# Refining a nanobody against a WYL domain-containing protein

Target, WYL domain-containing protein (possibly one domain of it): MKILAEPIDAIVKFKGKEKPIPYKFRYSDAYGRLQEVRVDRILFCDEIKIAGIRALVYRCQSIVNGVEKLYELKYIVPECRWELYKM

Starting nanobody and first incumbent, numbered sequentially along the chain: QVQLQESGGGLVQAGGSLRLSCAVSGSIASDYNVGWYRQAPGKQREFVASIHSDGYLVYRDSVKGRFTISRDNAKNTVYLQMNSLKPEDTAVYYCNAWKIPDSVGEDLEDYWGQGTQVTVSS

Every structure and every effect described here was computed by a model; none has been tested at the bench.

## Both ends of CDR3, and Tyr56 in CDR2

Round 1 made the edits S103G/D110I, both in CDR3. Per the run, S103G/D110I appeared to compromise predicted binding severely, so the incumbent stayed. In the incumbent, Ser103 hydrogen-bonded to the target's Glu18, and Asp110 formed a salt bridge with the target's Arg41. Neither new side chain was placed dependably. A likely reason is lost polarity: glycine has no side chain to offer Glu18, and isoleucine has no charge to offer Arg41. The edits came together, so the loss can't be divided between them.

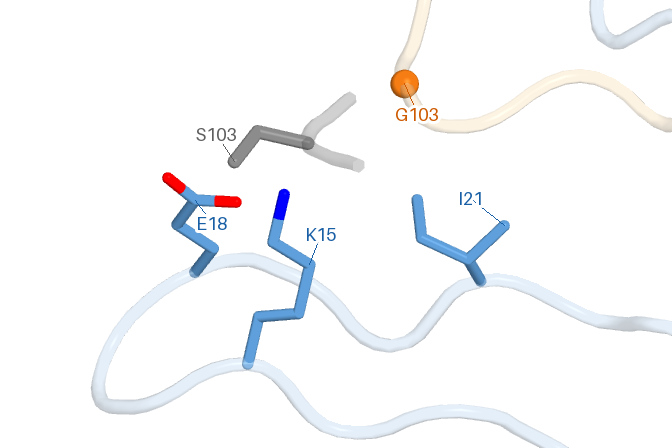
S103G in close-up, with the old side chain in gray, the new one in orange and the target's Lys15, Glu18 and Ile21 in blue. Here and below, any dashes link polar atoms that lie close in one sampled model; only those that persist from model to model count as bonds in the text.

Round 2 made the edits Y56D in CDR2 and S103K in CDR3. Carrying Y56D/S103K, the complex was predicted to be less stable than the incumbent, which was kept. Tyr56 had packed on the target's Arg38, while Ser103 again held Glu18. The model gave no reliable position for either replacement. Both brought a charge opposite to that of the target residue their predecessor had touched, yet the pair still lost. Perhaps the aromatic surface of Tyr56 mattered more than a charge there, though the shared round leaves this open.

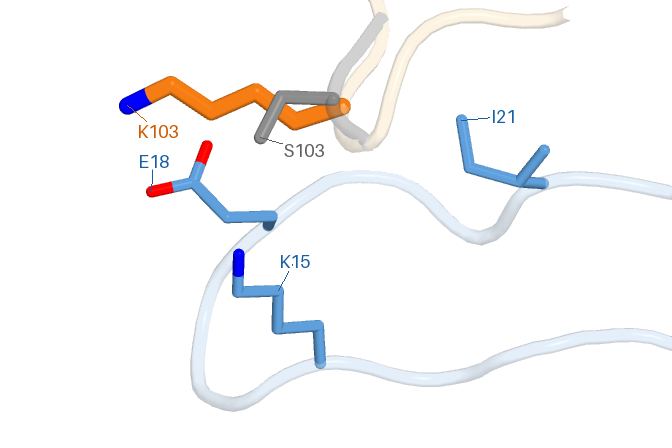
S103K in close-up, with the target's Lys15, Glu18 and Ile21.

## Asp102 and its neighbors in CDR3

Round 3 made the single edit D102N. With D102N on board, the binder's engagement with the target was predicted to be severely impaired, and the incumbent stood. Asp102 had formed a salt bridge with the target's Lys13. Asparagine is nearly the same size but uncharged, and its placement was uncertain. The missing negative charge is the probable cause.

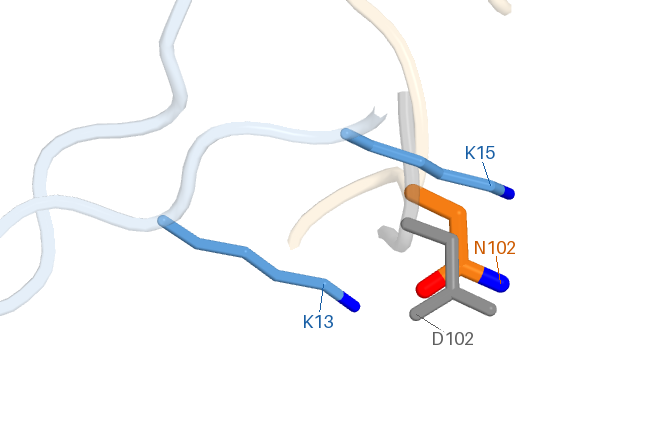
D102N in close-up, with the target's Lys13 and Lys15.

Round 4 made the edits I100W/P101Y, side by side in CDR3. Note re I100W/P101Y: the pair was predicted to weaken affinity for the target, and it was not carried forward. Ile100 had packed on the target's Tyr23 and Val39, while Pro101 only grazed Ile21. Neither new ring settled into a trustworthy position. Both replacements are much larger than what they replaced, so crowding is a plausible explanation, but the round can't say which one did the harm.

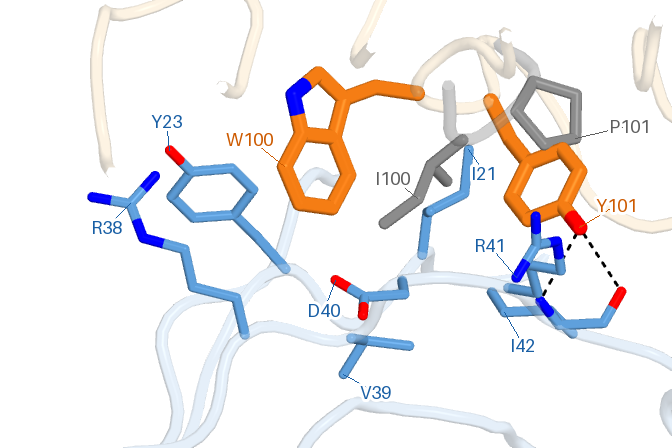
I100W and P101Y in close-up, with target residues including Ile21, Tyr23, Val39, Asp40 and Arg41.

Round 5 made the single edit D102S. In the D102S variant, recognition of the target was predicted to be poorer than in the incumbent, which stayed in place. The salt bridge from Asp102 to the target's Lys13 was again at stake. Serine is polar but shorter and uncharged, and the model could not place it with assurance. As with asparagine, polarity without charge seems to have been a poor substitute.

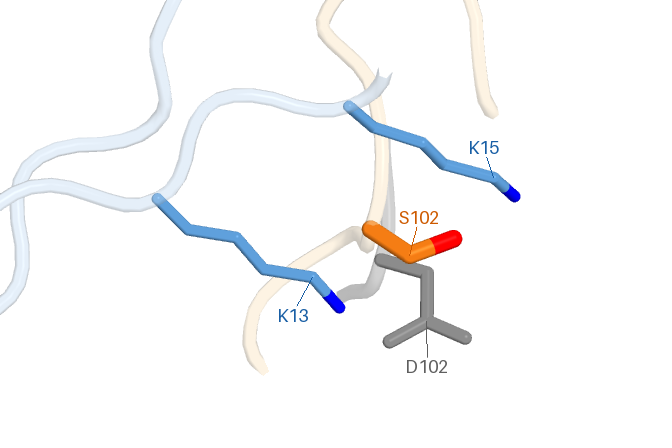
D102S in close-up, with the target's Lys13 and Lys15.

## CDR2 against Arg38, and position 104 in CDR3

Round 6 made the edits Y56E in CDR2 and V104Y in CDR3. Per the run, Y56E/V104Y appeared to compromise predicted binding badly, and the incumbent remained. Tyr56 had packed on the target's Arg38; Val104 had packed on Lys19, Ile21 and Cys45. Neither replacement had a clear modelled position. Tyrosine is far bulkier than valine and may not have fitted at 104, but Y56E changed at the same time and may share the blame.

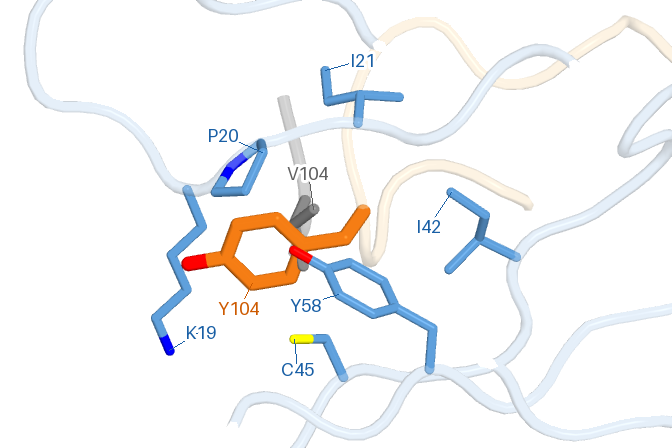
V104Y in close-up, with target residues including Lys19, Ile21, Ile42, Cys45 and Tyr58.

Round 7 made the edits D54F in CDR2 and V104I in CDR3. Carrying D54F/V104I, the complex was predicted to be far less stable than the incumbent, so neither edit was kept. Asp54 had formed a salt bridge with the target's Arg38, and phenylalanine cannot replace that charge. V104I was a milder change, adding a little bulk where valine touched Lys19, Ile21 and Cys45. Both new side chains were poorly resolved, and this round alone doesn't separate them.

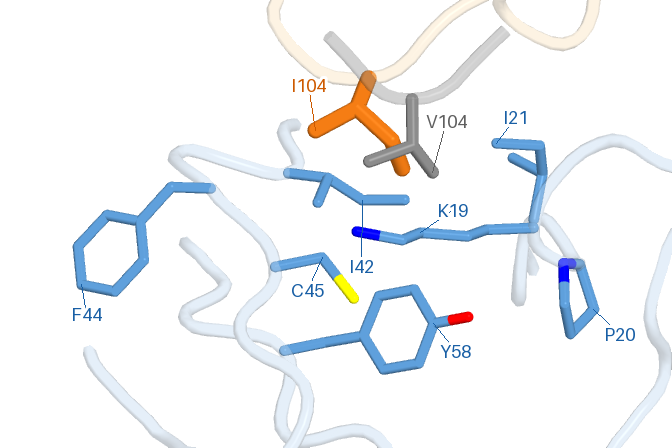
V104I in close-up, with target residues including Lys19, Ile21, Ile42, Cys45 and Tyr58.

Round 8 made the single edit D54I. With D54I in place, engagement with the target was predicted to be severely impaired, and the incumbent held. Here position 54 was tested alone. Isoleucine, like phenylalanine, is uncharged and so cannot form a salt bridge with the target's Arg38, which probably accounts for the loss. Its own position was not modelled with confidence.

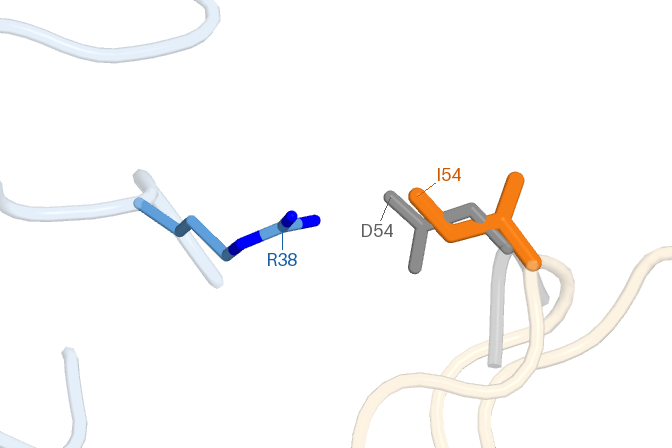
D54I in close-up, laid onto the earlier design's pose, with the target's Arg38.

Round 9 made the edits D102G/V104S, both in CDR3. Note re D102G/V104S: the pair was predicted to leave affinity for the target about as it was, and the incumbent was retained. Gly102 made no lasting contact, so the salt bridge to the target's Lys13 was gone. Ser104 gave up valine's packing on Lys19, Ile21 and Cys45 but hydrogen-bonded to Glu18. Elsewhere, Tyr37 gained a hydrogen bond to Arg41, while His52 gained one to Arg38 and packed on Asp40. Against that, Tyr37 stopped packing on Glu68, Trp98 on Asp40 and Ile100 on Val39. The new contacts may have offset the lost ones, so losing Asp102 need not be ruinous when other parts of the interface shift too.

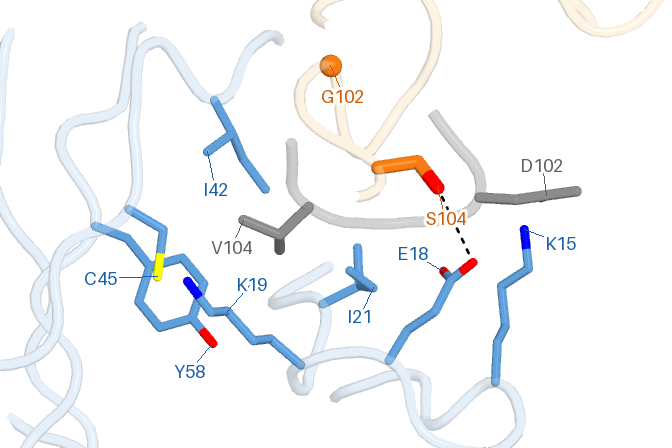
D102G and V104S in close-up, with target residues including Lys15, Glu18, Lys19, Ile21 and Cys45.

## Tyr59 in CDR2, and Pro101 and Asn96 in CDR3

Round 10 made the single edit Y59L. In the Y59L variant, recognition of the target was predicted to be poorer than in the incumbent, which was kept. Tyr59 had made only slight contact with the target's Gly66, and leucine had no dependable placement. So small a contact does not explain the loss.

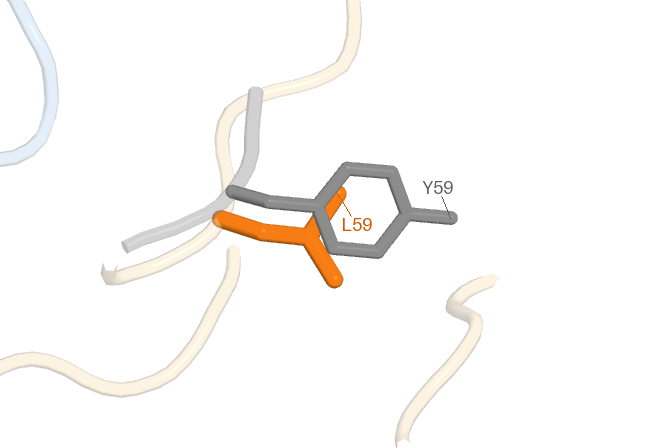
Y59L in close-up, where no target residue lies close enough to be drawn.

Round 11 made the edits P101I/S103D, both in CDR3. Per the run, P101I/S103D appeared to compromise predicted binding severely, and the incumbent stayed. Pro101 had touched the target's Ile21 only lightly, while Ser103 hydrogen-bonded to Glu18. Neither replacement was placed with certainty. Aspartate would bring a negative charge toward the negative Glu18, which could hurt. But positively charged lysine also lost at 103, in another pair, so charge alone is not a full account.

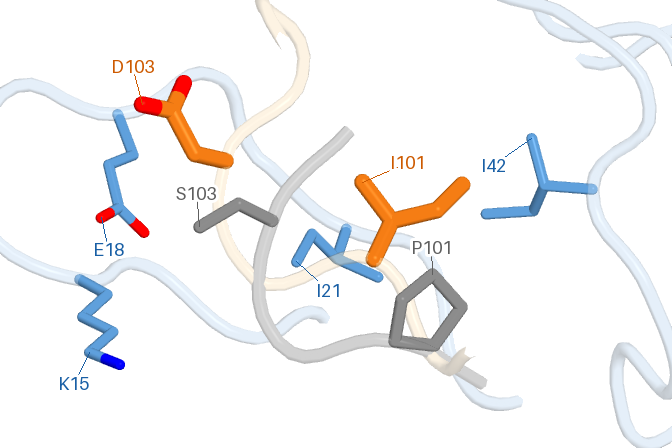
P101I and S103D in close-up, with the target's Lys15, Glu18, Ile21 and Ile42.

Round 12 made the single edit N96G. Carrying N96G, the complex was predicted to be far less stable than the incumbent, which was left unchanged. Asn96 had hydrogen-bonded to the target's Arg41. Glycine has no side chain with which to do so, and that is the likeliest reason for the drop.

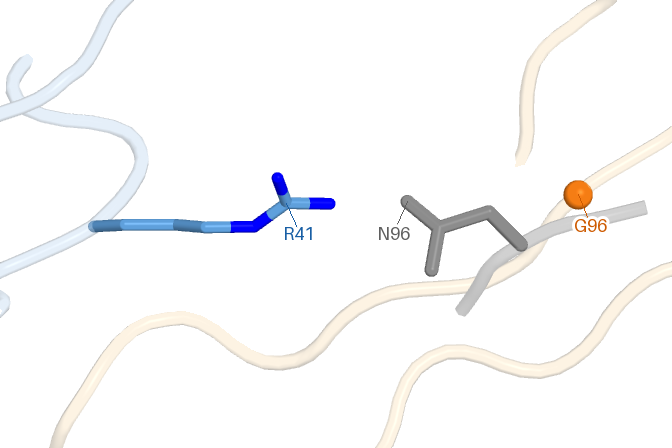
N96G in close-up, with the target's Arg41.

Round 13 made the edits Y59N in CDR2 and P101L in CDR3. With Y59N/P101L, engagement with the target was predicted to be severely impaired, so the pair was dropped. Tyr59 had just brushed the target's Gly66, and Pro101 had done much the same with Ile21. Neither new side chain was confidently positioned, and the modest old contacts do not explain so large a loss.

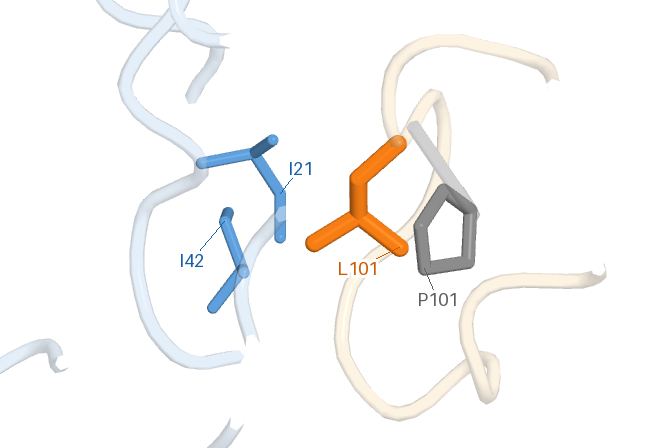
P101L in close-up, laid onto the earlier design's pose, with the target's Ile21 and Ile42.

## Positions 100 and 52, facing the target's strands

Round 14 made the single edit I100H in CDR3. Note re I100H: it was predicted to improve affinity for the target, and it became the new incumbent. Ile100 had packed on the target's Tyr23 and Val39. His100 kept both contacts, and its side chain added hydrogen bonds to the backbone of Pro22 and Val39. Around it, His52 now packed on Arg38, Pro101 packed on Ile42, and the backbone of Asp102 hydrogen-bonded to Lys15; Val104 lost its packing on Ile21. Histidine probably helped by being both a ring that can pack and a polar group that can hydrogen-bond.

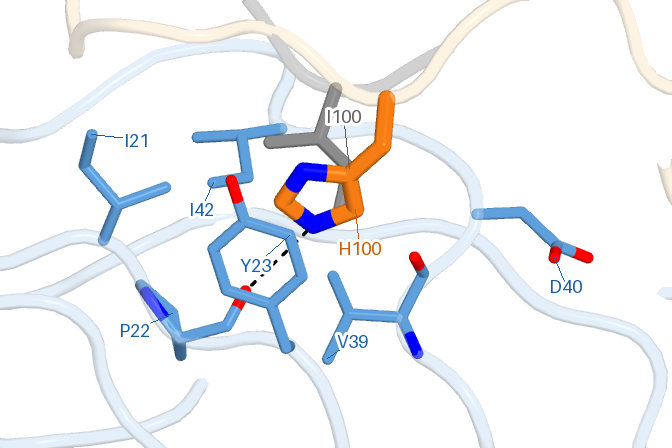
I100H in close-up, with target residues including Pro22, Tyr23, Val39 and Asp40.

Round 15 made the edits H52Y in CDR2 and V104T in CDR3. In the H52Y/V104T variant, recognition of the target was predicted to be improved over the incumbent, and both edits were carried forward. His52 had packed on the target's Arg38; Tyr52 did too, and also packed on and hydrogen-bonded to Asp40. Thr104 kept valine's packing on Cys45 and Tyr58, exchanging Lys19 for Ile42. Phe47 newly packed on Gly66, and Pro101 on Asp40 and Arg41. Tyrosine's larger polar ring is a reasonable source of the gain at 52, but the share owed to V104T is unknown.

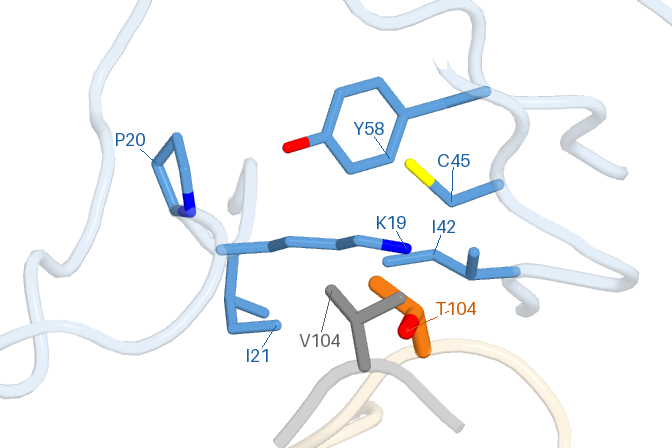
V104T in close-up, with target residues including Lys19, Ile21, Ile42, Cys45 and Tyr58.

Round 16 made the edits Y52I in CDR2 and S103N in CDR3. Per the run, Y52I/S103N appeared to compromise predicted binding severely, and the incumbent kept Tyr52 and Ser103. Tyr52 had packed on the target's Arg38 and Asp40 and hydrogen-bonded to Asp40. Isoleucine has neither the ring nor a polar group, a probable cause of the loss. Ser103 by then only skimmed Ile21 and Ile42, so the part played by S103N is unclear. Both replacements were placed without confidence.

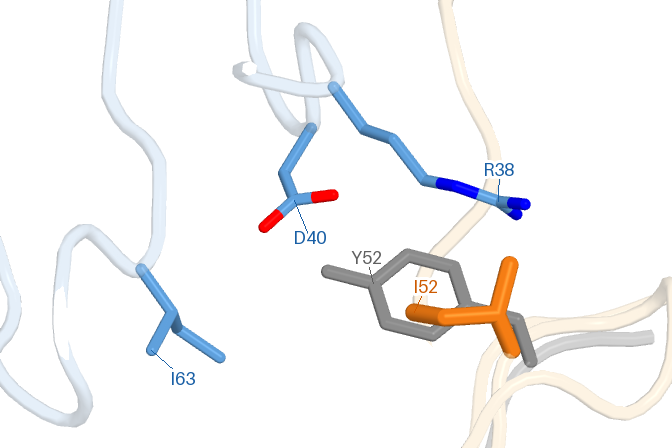
Y52I in close-up, laid onto the earlier design's pose, with the target's Arg38, Asp40 and Ile63.

## The rest of CDR2, Leu108 in CDR3 and position 29 in CDR1

Round 17 made the edits Y56E in CDR2 and L108V in CDR3. Carrying Y56E/L108V, the complex was predicted to be less stable than the incumbent, which was kept. On paper the contacts looked good: Glu56 still packed on the target's Arg38 and added a salt bridge with it, while Val108 packed on Arg41 where Leu108 had barely met Leu43. The contacts therefore do not explain the result. It is a useful warning that an extra salt bridge does not guarantee a better predicted binder.

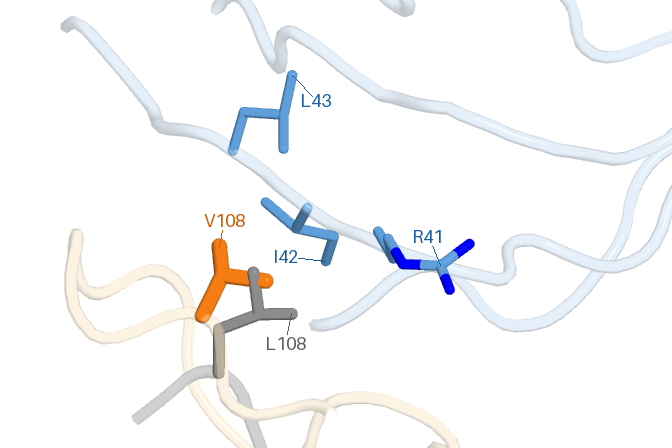
L108V in close-up, with the target's Arg41, Ile42 and Leu43.

Round 18 made the edits A29V in CDR1 and V58I in CDR2. With A29V/V58I, engagement with the target was predicted to be enhanced, and the pair joined the incumbent. Val58 had made only light contact with the target's Ile63 and Gly66; Ile58 packed firmly on Ile63. Position 29 made no steady contact before or after. Trp98 also gained a hydrogen bond to Asp40. The greasier, slightly larger isoleucine plausibly suited Ile63, though A29V cannot be ruled out as a contributor.

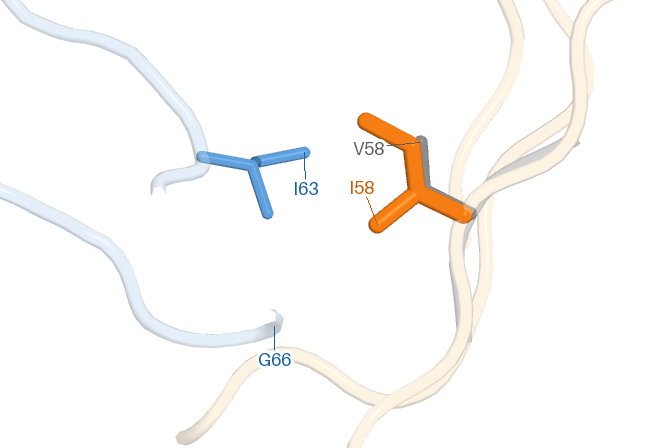
V58I in close-up, with the target's Ile63 and Gly66.

## The final design

The last incumbent is the overall best, predicted to bind far better than the starting nanobody. It carries A29V, H52Y, V58I, I100H and V104T: QVQLQESGGGLVQAGGSLRLSCAVSGSIVSDYNVGWYRQAPGKQREFVASIYSDGYLIYRDSVKGRFTISRDNAKNTVYLQMNSLKPEDTAVYYCNAWKHPDSTGEDLEDYWGQGTQVTVSS

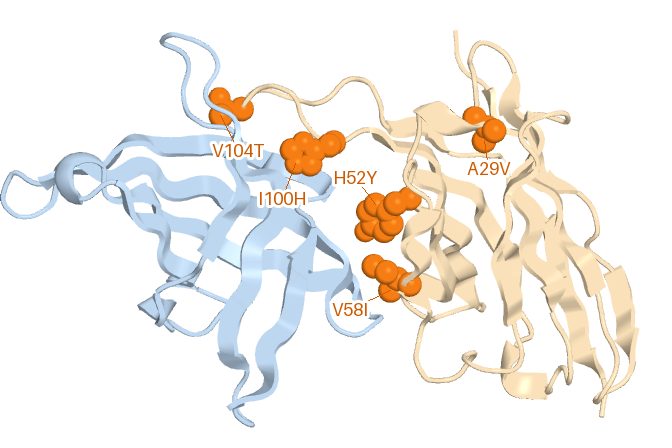
The whole final complex, with the target in pale blue, the binder in pale orange and the side chains that differ from the start as orange spheres.

## What this target wants from a binder

The predictions favor matching the target's charged residues with fixed partners. Asp54 pairs with Arg38, and both uncharged replacements lost heavily, one of them tested alone. Asn96 should keep its hydrogen bond to Arg41. Asp110 pairs with Arg41 too, though its only replacement was tried alongside another edit. Asp102 faces Lys13 and, in the final model, Lys15. Asparagine and serine both lost there on their own, while glycine broke even only in company with V104S.

Beside those charges, the predictions favor aromatic side chains that can also be polar. Histidine at 100 is the cleanest gain, since it was tested alone. Tyrosine at 52 reaches both Arg38 and Asp40, and tyrosine at 56 outlasted every acidic replacement, always in paired trials.

Near Ile63, a greasy side chain at 58 seems to fit, with isoleucine favored over valine, subject to the doubt left by A29V. At 104, a small side chain appears safest: threonine was part of a gain and serine of a tie, whereas tyrosine and isoleucine appeared only in losing pairs.

The predictions advise against removing charge at 54 or 102, emptying position 96, or replacing Tyr59, whose importance its contacts do not explain. Ser103 and Pro101 are also best left alone, although every change to them came with another edit. Above all, a new contact is a reason to test an edit, not proof that it will help.